Q: The target is a VHS domain-containing protein from Eumetazoa: MGKGGGTFERLLDKATSQLLLETDWESILQICDLIRQGDTQAKYAIGAIKKKLMDKNPHVALYGLEVLESVVKNCGPDSP

The starting nanobody, numbered sequentially along its chain, is: EVQLVESGGGLVQAGDSLRLSCTASGRSIRYLTVAWFRQAPGKEREFVSVIRLYLGSTDYADSVRGRFSISADSAKNTVYLQMNSLKPEDTAVYYCAVSRWLLYDGYDDESEYEHWGQGTQVTVSS

Here is the predicted structure of the unmutated complex.
């Protein structure tokens, strides 16, 4: 499930890219969609996002935090 | 940073209509939850209406349902509140507010909103 190349992994890489000039809200909300639809398991998604928080590049880590906050707020306990 | 500017308030007679505008800068309303709240003198601020363009959804407080209509123009980054059949009890300062969260539950909770406009006065005389 976590080998990369899937839709969730592509969106996460895009939303946390060090090349971003501003928060990529479209990609973040699409990640939330995948989790809410059950297409990506929430536990798996949160684990992958947390790895971005440990990235050596502080921009990647900060974008990762934005993704994590959005997943928590938009997909909370009422999501699969 | 998101900034919000409301306009369109005024003094009108009962039965009249007004349209309020809320123009956002700094971020696209396509990905925001945008809501109207209002506060009458001596009362707590209360939810009026919400629009979430990403979800294609709107909702209204029961007290305004059927009389008020919320809409948006994404090209202008502006949200509108059309207020028809106005009553004296609609007299209030109307505030536009935004959240970066979709707020599947809790969009009527003012504490979920991060940025607020300065408000526009609506006064409805009998």
């Amino acid at each position: 499930m976590g080998k990369g190349g899937g839709t969730f992994e592509r969106l996460l890489d895009k939303a946390t890219s060090q090349l971003l000039l501003e928060t990529d809200w479209e990609s973040i909300l699409q990640i939330c969609d995948l989790i809410r639809q059950g297409d990506t398991q929430a536990k798996y998604a949160i684990g992958a996002i947390k790895k971005k928080l440990m990235d050596k590049n502080p921009h990647v880590a900060l974008y990762g935090l934005e993704v994590l906050e959005s997943v928590v707020k938009n997909c909370g306990p009422d999501s699969p | 940073e998101v900034q919000l500017v409301e306009s369109g308030g005024g003094l009108v007679q009962a039965g009249d209509s007004l349209r309020l505008s809320c123009t956002a800068s700094g971020r696209s309303i396509r990905y925001l939850t945008v809501a109207w709240f209002r506060q009458a003198p001596g009362k707590e601020r209360e939810f009026v209406s919400v629009i979430r363009l990403y979800l294609g959804s709107t909702d209204y407080a029961d007290s305004v349902r059927g009389r008020f209509s919320i809409s948006a123009d994404s090209a202008k980054n502006t949200v509108y509140l059309q207020m028809n059949s106005l009553k004296p009890e609609d007299t209030a300062v109307y505030y536009c507010a935004v959240s970066r969260w979709l707020l599947y539950d809790g969009y009527d909770d003012e504490s979920e909103y991060e940025h607020w406009g300065q408000g526009t006065q609506v006064t409805v005389s009998s």

A: Every structure and binding effect discussed here is computed rather than measured.

Q: Would the binder's Y104F mutant bind less well than the starting design?

A: No, it is predicted to bind better, and becomes the incumbent. In CDR3, Y104 lies against the target's R36 and hydrogen-bonds to it. Phenylalanine keeps the ring contact without that bond, suggesting the hydroxyl is dispensable here, though the contacts don't explain the gain.

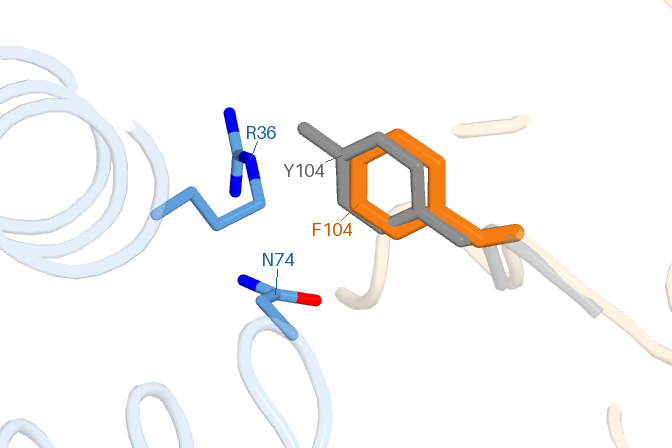
Y104F beside the target's R36 and N74, with the old side chain gray, the new one orange and target residues blue. These views use one predicted model apiece and draw its polar contacts as dashes; a bond that most other predictions lack is treated as absent in the text.

Q: In what direction, if any, would Y31A, Y54F and E112Q move binding?

A: Sharply downward, with no reliable pose predicted. Y31 in CDR1 covers the target's W25, E26 and L29; Y54 in CDR2 touches its L29 and hydrogen-bonds to D33; E112 in CDR3 forms a salt bridge with its K73. The mutant gives up a ring, a hydroxyl and a charge, and any could matter.

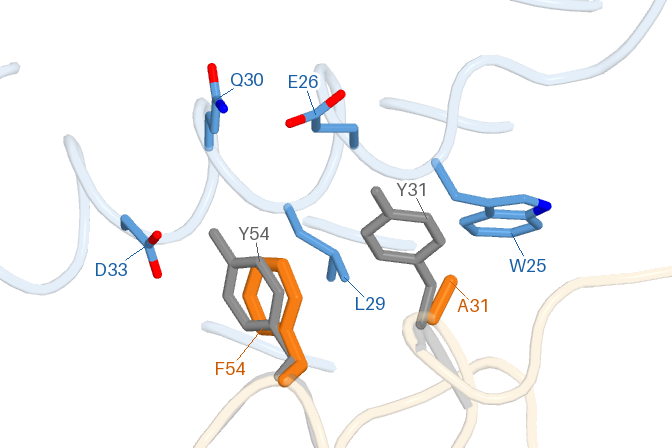
Y31A and Y54F, laid onto the incumbent's pose, near the target's W25, L29 and D33.

Q: Tell me plainly whether R27L with W101N helps or harms.

A: It harms predicted binding greatly, leaving the placement uncertain. R27 in CDR1 rests against the target's W25, and W101 in CDR3 against its E69 and K73. Asparagine may be too small to cover those long side chains, but R27L could also contribute.

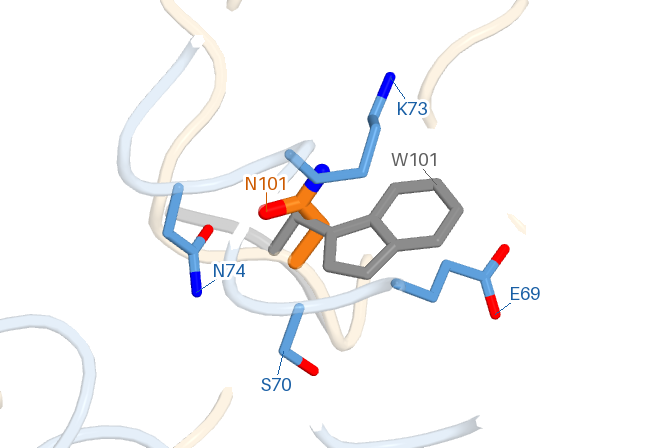
W101N, laid onto the incumbent's pose, near the target's E69 and K73.

Q: Would R100K with E112D bind less well than the incumbent?

A: Yes, far less well in the prediction, which finds no convincing arrangement. R100 in CDR3 touches the target's W25 and pairs with its E66, while E112 pairs with its K73. Both charges survive, so reach or shape probably matters: aspartate is shorter, and lysine lacks arginine's flat guanidinium.

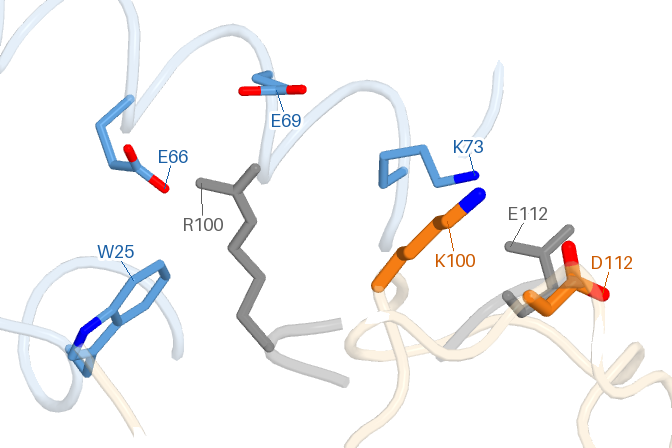
R100K and E112D, laid onto the incumbent's pose, near the target's W25, E66 and K73.

Q: Which way would R27Q, Y54D and L102F move binding?

A: Far downward, with no dependable modelled pose. L102 in CDR3 touches the target's L29 and N74, and hydrogen-bonds to N74 through backbone. Phenylalanine might crowd that spot, aspartate at 54 might repel the target's D33, and glutamine alters the side chain touching its W25. These effects can't be separated.

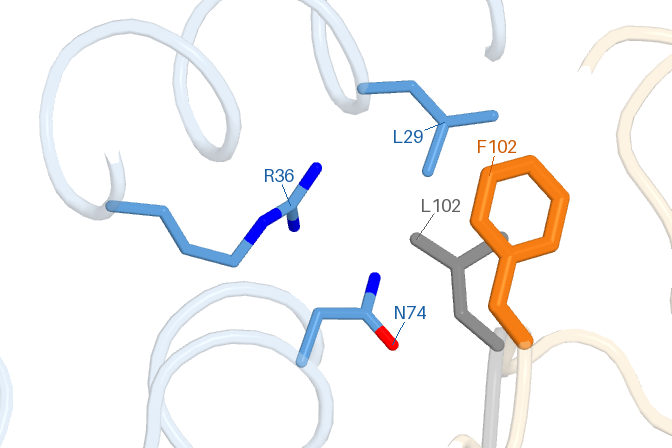
L102F, laid onto the incumbent's pose, near the target's L29, R36 and N74.

Q: Do Y31F, Y54L and L102K help or harm?

A: They are predicted to harm badly, and the binder has no clear placement. Both tyrosines lose their hydroxyls, leucine at 54 cannot hydrogen-bond to the target's D33, and lysine brings charge toward its hydrophobic L29. Each is a plausible cost.

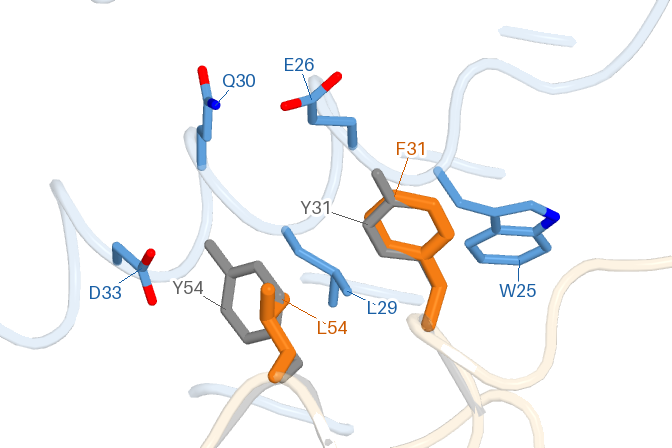
Y31F and Y54L, laid onto the incumbent's pose, near the target's W25, L29 and D33.

Q: Would Y54M with F104S bind less well?

A: Yes, much less well by computation, without a trustworthy pose. Methionine cannot replace the hydrogen bond from Y54 to the target's D33, and serine removes the ring lying against its R36. Either loss might be responsible.

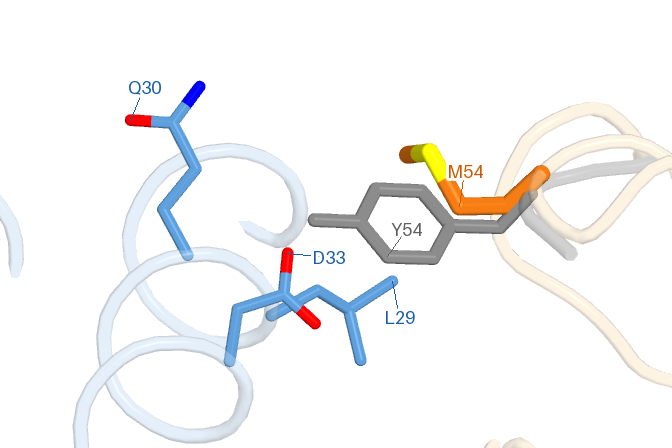
Y54M, laid onto the incumbent's pose, near the target's L29, Q30 and D33.

Q: In what direction would S57T, W101Y and F104Y move binding?

A: Upward, in the prediction, and this mutant becomes the incumbent. Position 57 in CDR2 makes no lasting target contact with either side chain. Y101 lies against the target's S70 and K73, where tryptophan touched E69 and K73. Y104 regains its hydrogen bond to the target's R36. Since phenylalanine was favored there earlier, the gain may come from elsewhere, but no substitution is isolated.

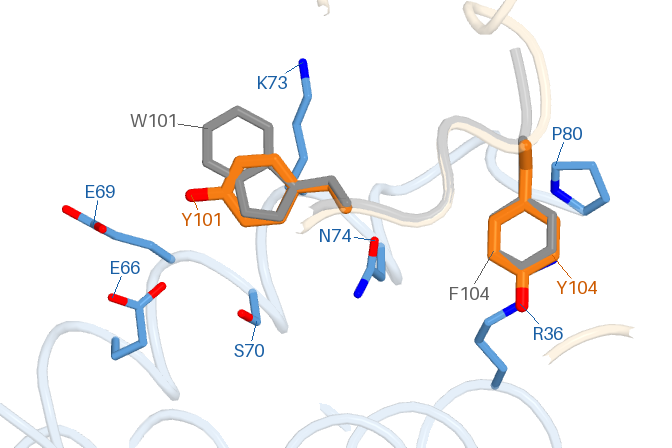
W101Y and F104Y near the target's R36, E69, S70 and K73.

Q: Does Y31G with Y54S help or harm?

A: It harms heavily in the model, which cannot settle on a pose. Y54 now hydrogen-bonds to the backbone of the target's L29 as well as to D33. Serine keeps a hydroxyl but probably lacks the reach, while glycine removes the ring covering the target's W25, E26 and L29.

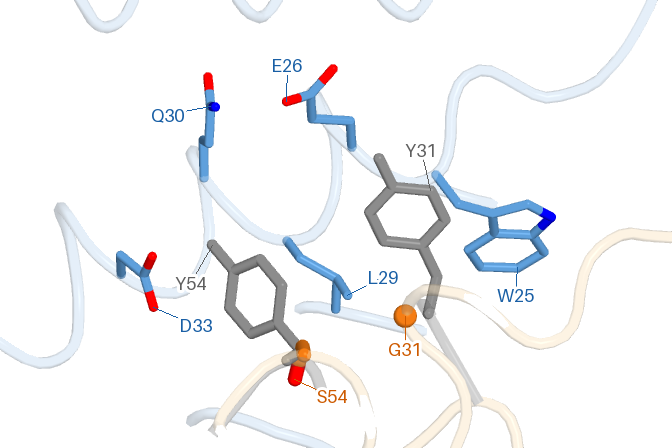
Y31G and Y54S, laid onto the incumbent's pose, near the target's W25, L29 and D33.

Q: Would Y54R, R100S and Y104F bind less well than the incumbent?

A: Yes, predicted binding is far weaker and the pose unresolved. Arginine could in principle pair with the target's D33, but it replaces a well-seated ring, and serine at 100 forfeits the salt bridge to its E66. Y104F was favorable earlier, so suspicion falls on the others.

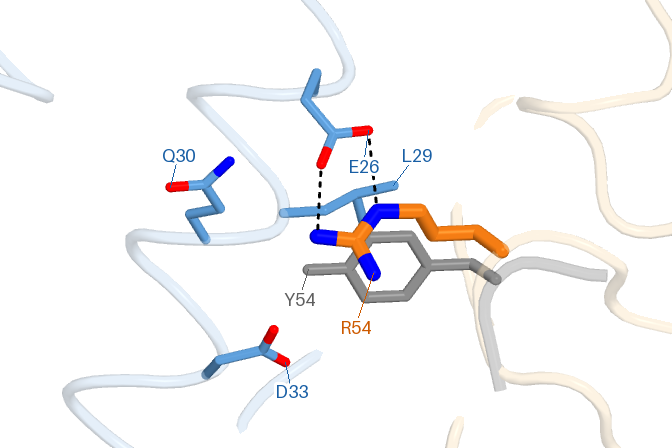
Y54R near the target's L29, Q30 and D33.

Q: Where would D105S alone move binding?

A: Downward, by prediction. D105 in CDR3 sits near the target's like-charged D78 in the starting design, but has no steady contact in the incumbent. Serine only grazes D78, and the binder's Y54 loses its hydrogen bond to the target's L29 backbone. Removing the charge is apparently not enough.

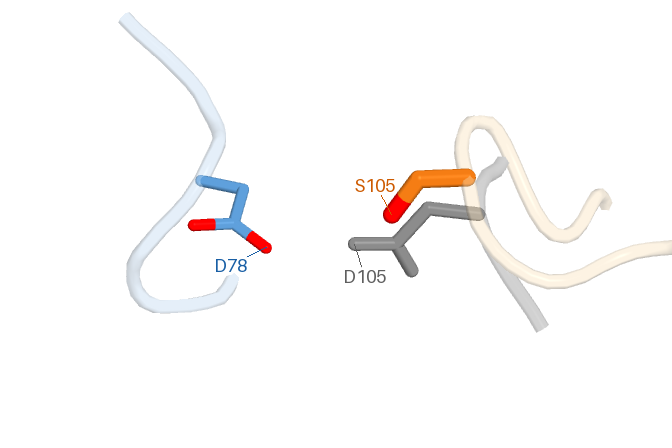
D105S near the target's D78.

Q: Tell me whether Y31N, R100N and E112K help or harm.

A: They harm predicted binding severely, and no credible pose emerges. The asparagines replace larger side chains lying against the target's W25. The salt bridge to its E66 can no longer form, and lysine at 112 would face its K73 with a like charge.

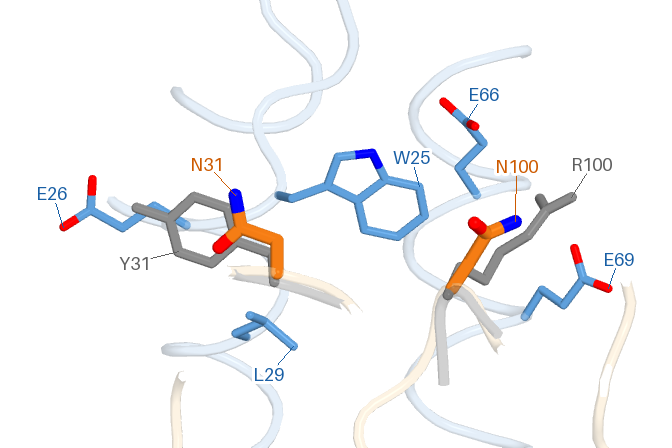
Y31N and R100N near the target's W25, L29 and E66.

Q: Would R27V with L102F bind less well?

A: Yes, far less well in the model, with the placement in doubt. Valine shortens the side chain that met the target's W25 in earlier designs, and phenylalanine adds bulk beside its L29 and N74. L102F has now appeared twice in much weaker mutants, always alongside a substitution at 27, so neither is singled out.

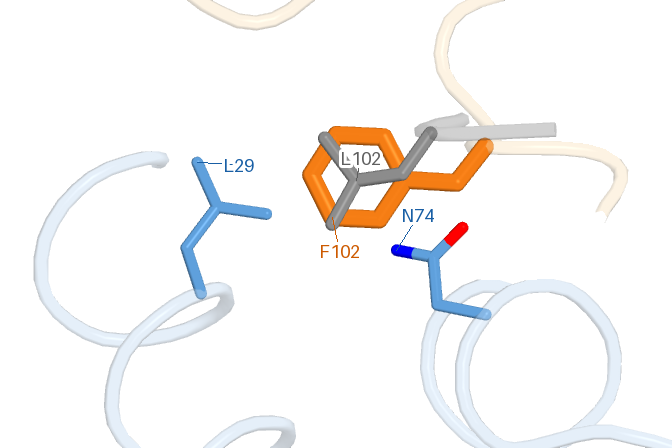
L102F near the target's L29 and N74.

Q: In what direction would Y101H with L102I move binding?

A: Steeply downward, as computed. Histidine touches the target's E69 and K73 instead of S70 and K73. Isoleucine keeps its L29 but loses N74, including the backbone hydrogen bond. The binder's R100 gains a salt bridge to the target's E69 but leaves W25, and Y54 loses its bond to the L29 backbone. The smaller ring or the branching near the backbone may reseat the loop.

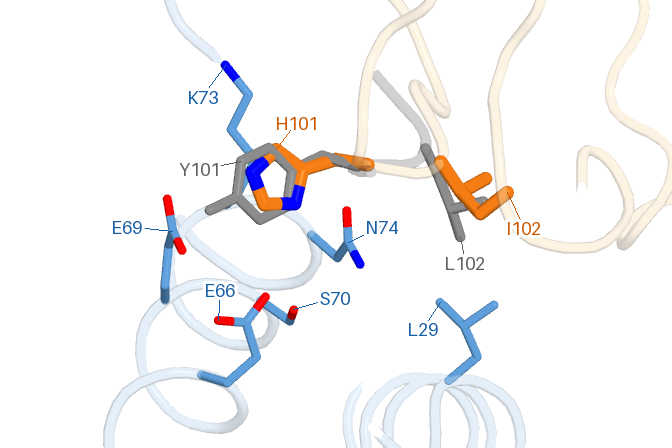
Y101H and L102I near the target's L29, S70, K73 and N74.

Q: Does Y101L alone help or harm?

A: It harms greatly, leaving no well-defined predicted pose. Here the cost belongs to one position. Tyrosine lies against the target's S70 and K73, and leucine's inability to stand in suggests this helical surface wants a broad aromatic face rather than mere hydrophobicity.

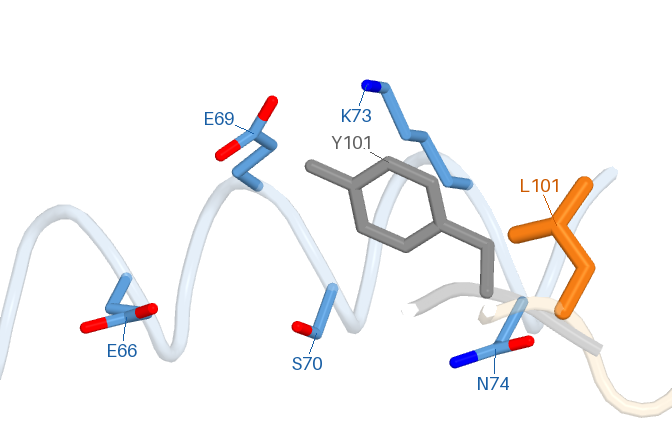
Y101L near the target's E69, S70 and K73.

Q: Would L55E with D105S bind less well than the incumbent?

A: No, it is predicted to bind better, and becomes the incumbent. L55 in CDR2 has no steady contact, whereas glutamate brushes the target's oppositely charged R36. S105 now touches and hydrogen-bonds to the target's D78, and Y104 reaches its S79, although Y54 again loses the bond to its L29 backbone. D105S alone was unfavorable, so L55E makes the difference in this pairing, perhaps by helping CDR3 settle. L55E by itself is untested.

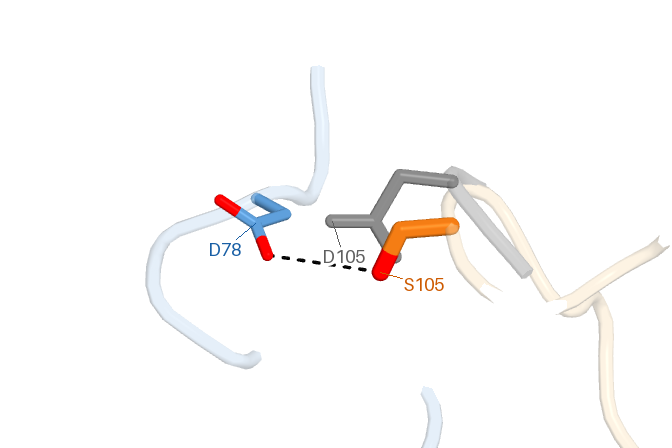
D105S beside the target's D78.

Q: Which way, if any, would Y101W move binding?

A: Downward, according to the prediction. Tyrosine in the incumbent touches the target's E69, S70 and K73, and so does tryptophan, so the contacts don't explain the drop. The comparison does favor tyrosine, suggesting that W101Y contributed to the earlier gain.

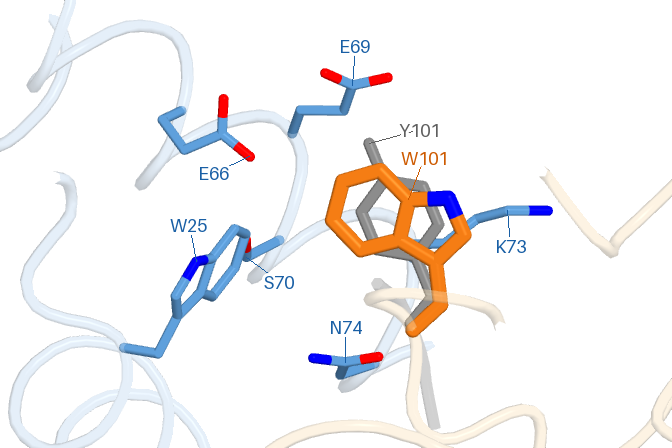
Y101W near the target's E69, S70 and K73.

Q: Which design is best overall?

A: The incumbent, carrying L55E, S57T, W101Y and D105S. It is predicted to bind far better than the start, with a confidently modelled interface. Its sequence is: EVQLVESGGGLVQAGDSLRLSCTASGRSIRYLTVAWFRQAPGKEREFVSVIRLYEGTTDYADSVRGRFSISADSAKNTVYLQMNSLKPEDTAVYYCAVSRYLLYSGYDDESEYEHWGQGTQVTVSS

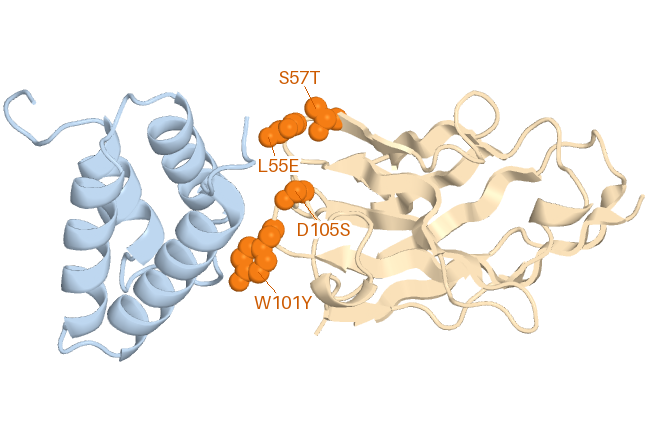
The whole final complex, target pale blue and binder pale orange, with side chains that differ from the start as orange spheres.

Q: What does this target want from a binder?

A: The predictions favor rings and leucine against its helices, supported by matching charges. Keep the binder's Y31 over the target's W25, E26 and L29, Y54 bonded to its D33, and L102 against its L29 and N74. Keep R100 against the target's W25 and E66, and E112 paired with its K73. These positions were only changed in combinations, so their individual importance is inferred.

The evidence is clearest at binder position 101, where tyrosine is favored over tryptophan and strongly over leucine. Position 104 suits a ring against the target's R36, whether tyrosine or phenylalanine. A serine at 105 bonding to the target's D78 is favored when accompanied by E55.

The predictions argue against shrinking the interface rings, facing the target's D33 or K73 with like charges, and assuming that a similar side chain will preserve a salt bridge or the fit at 102.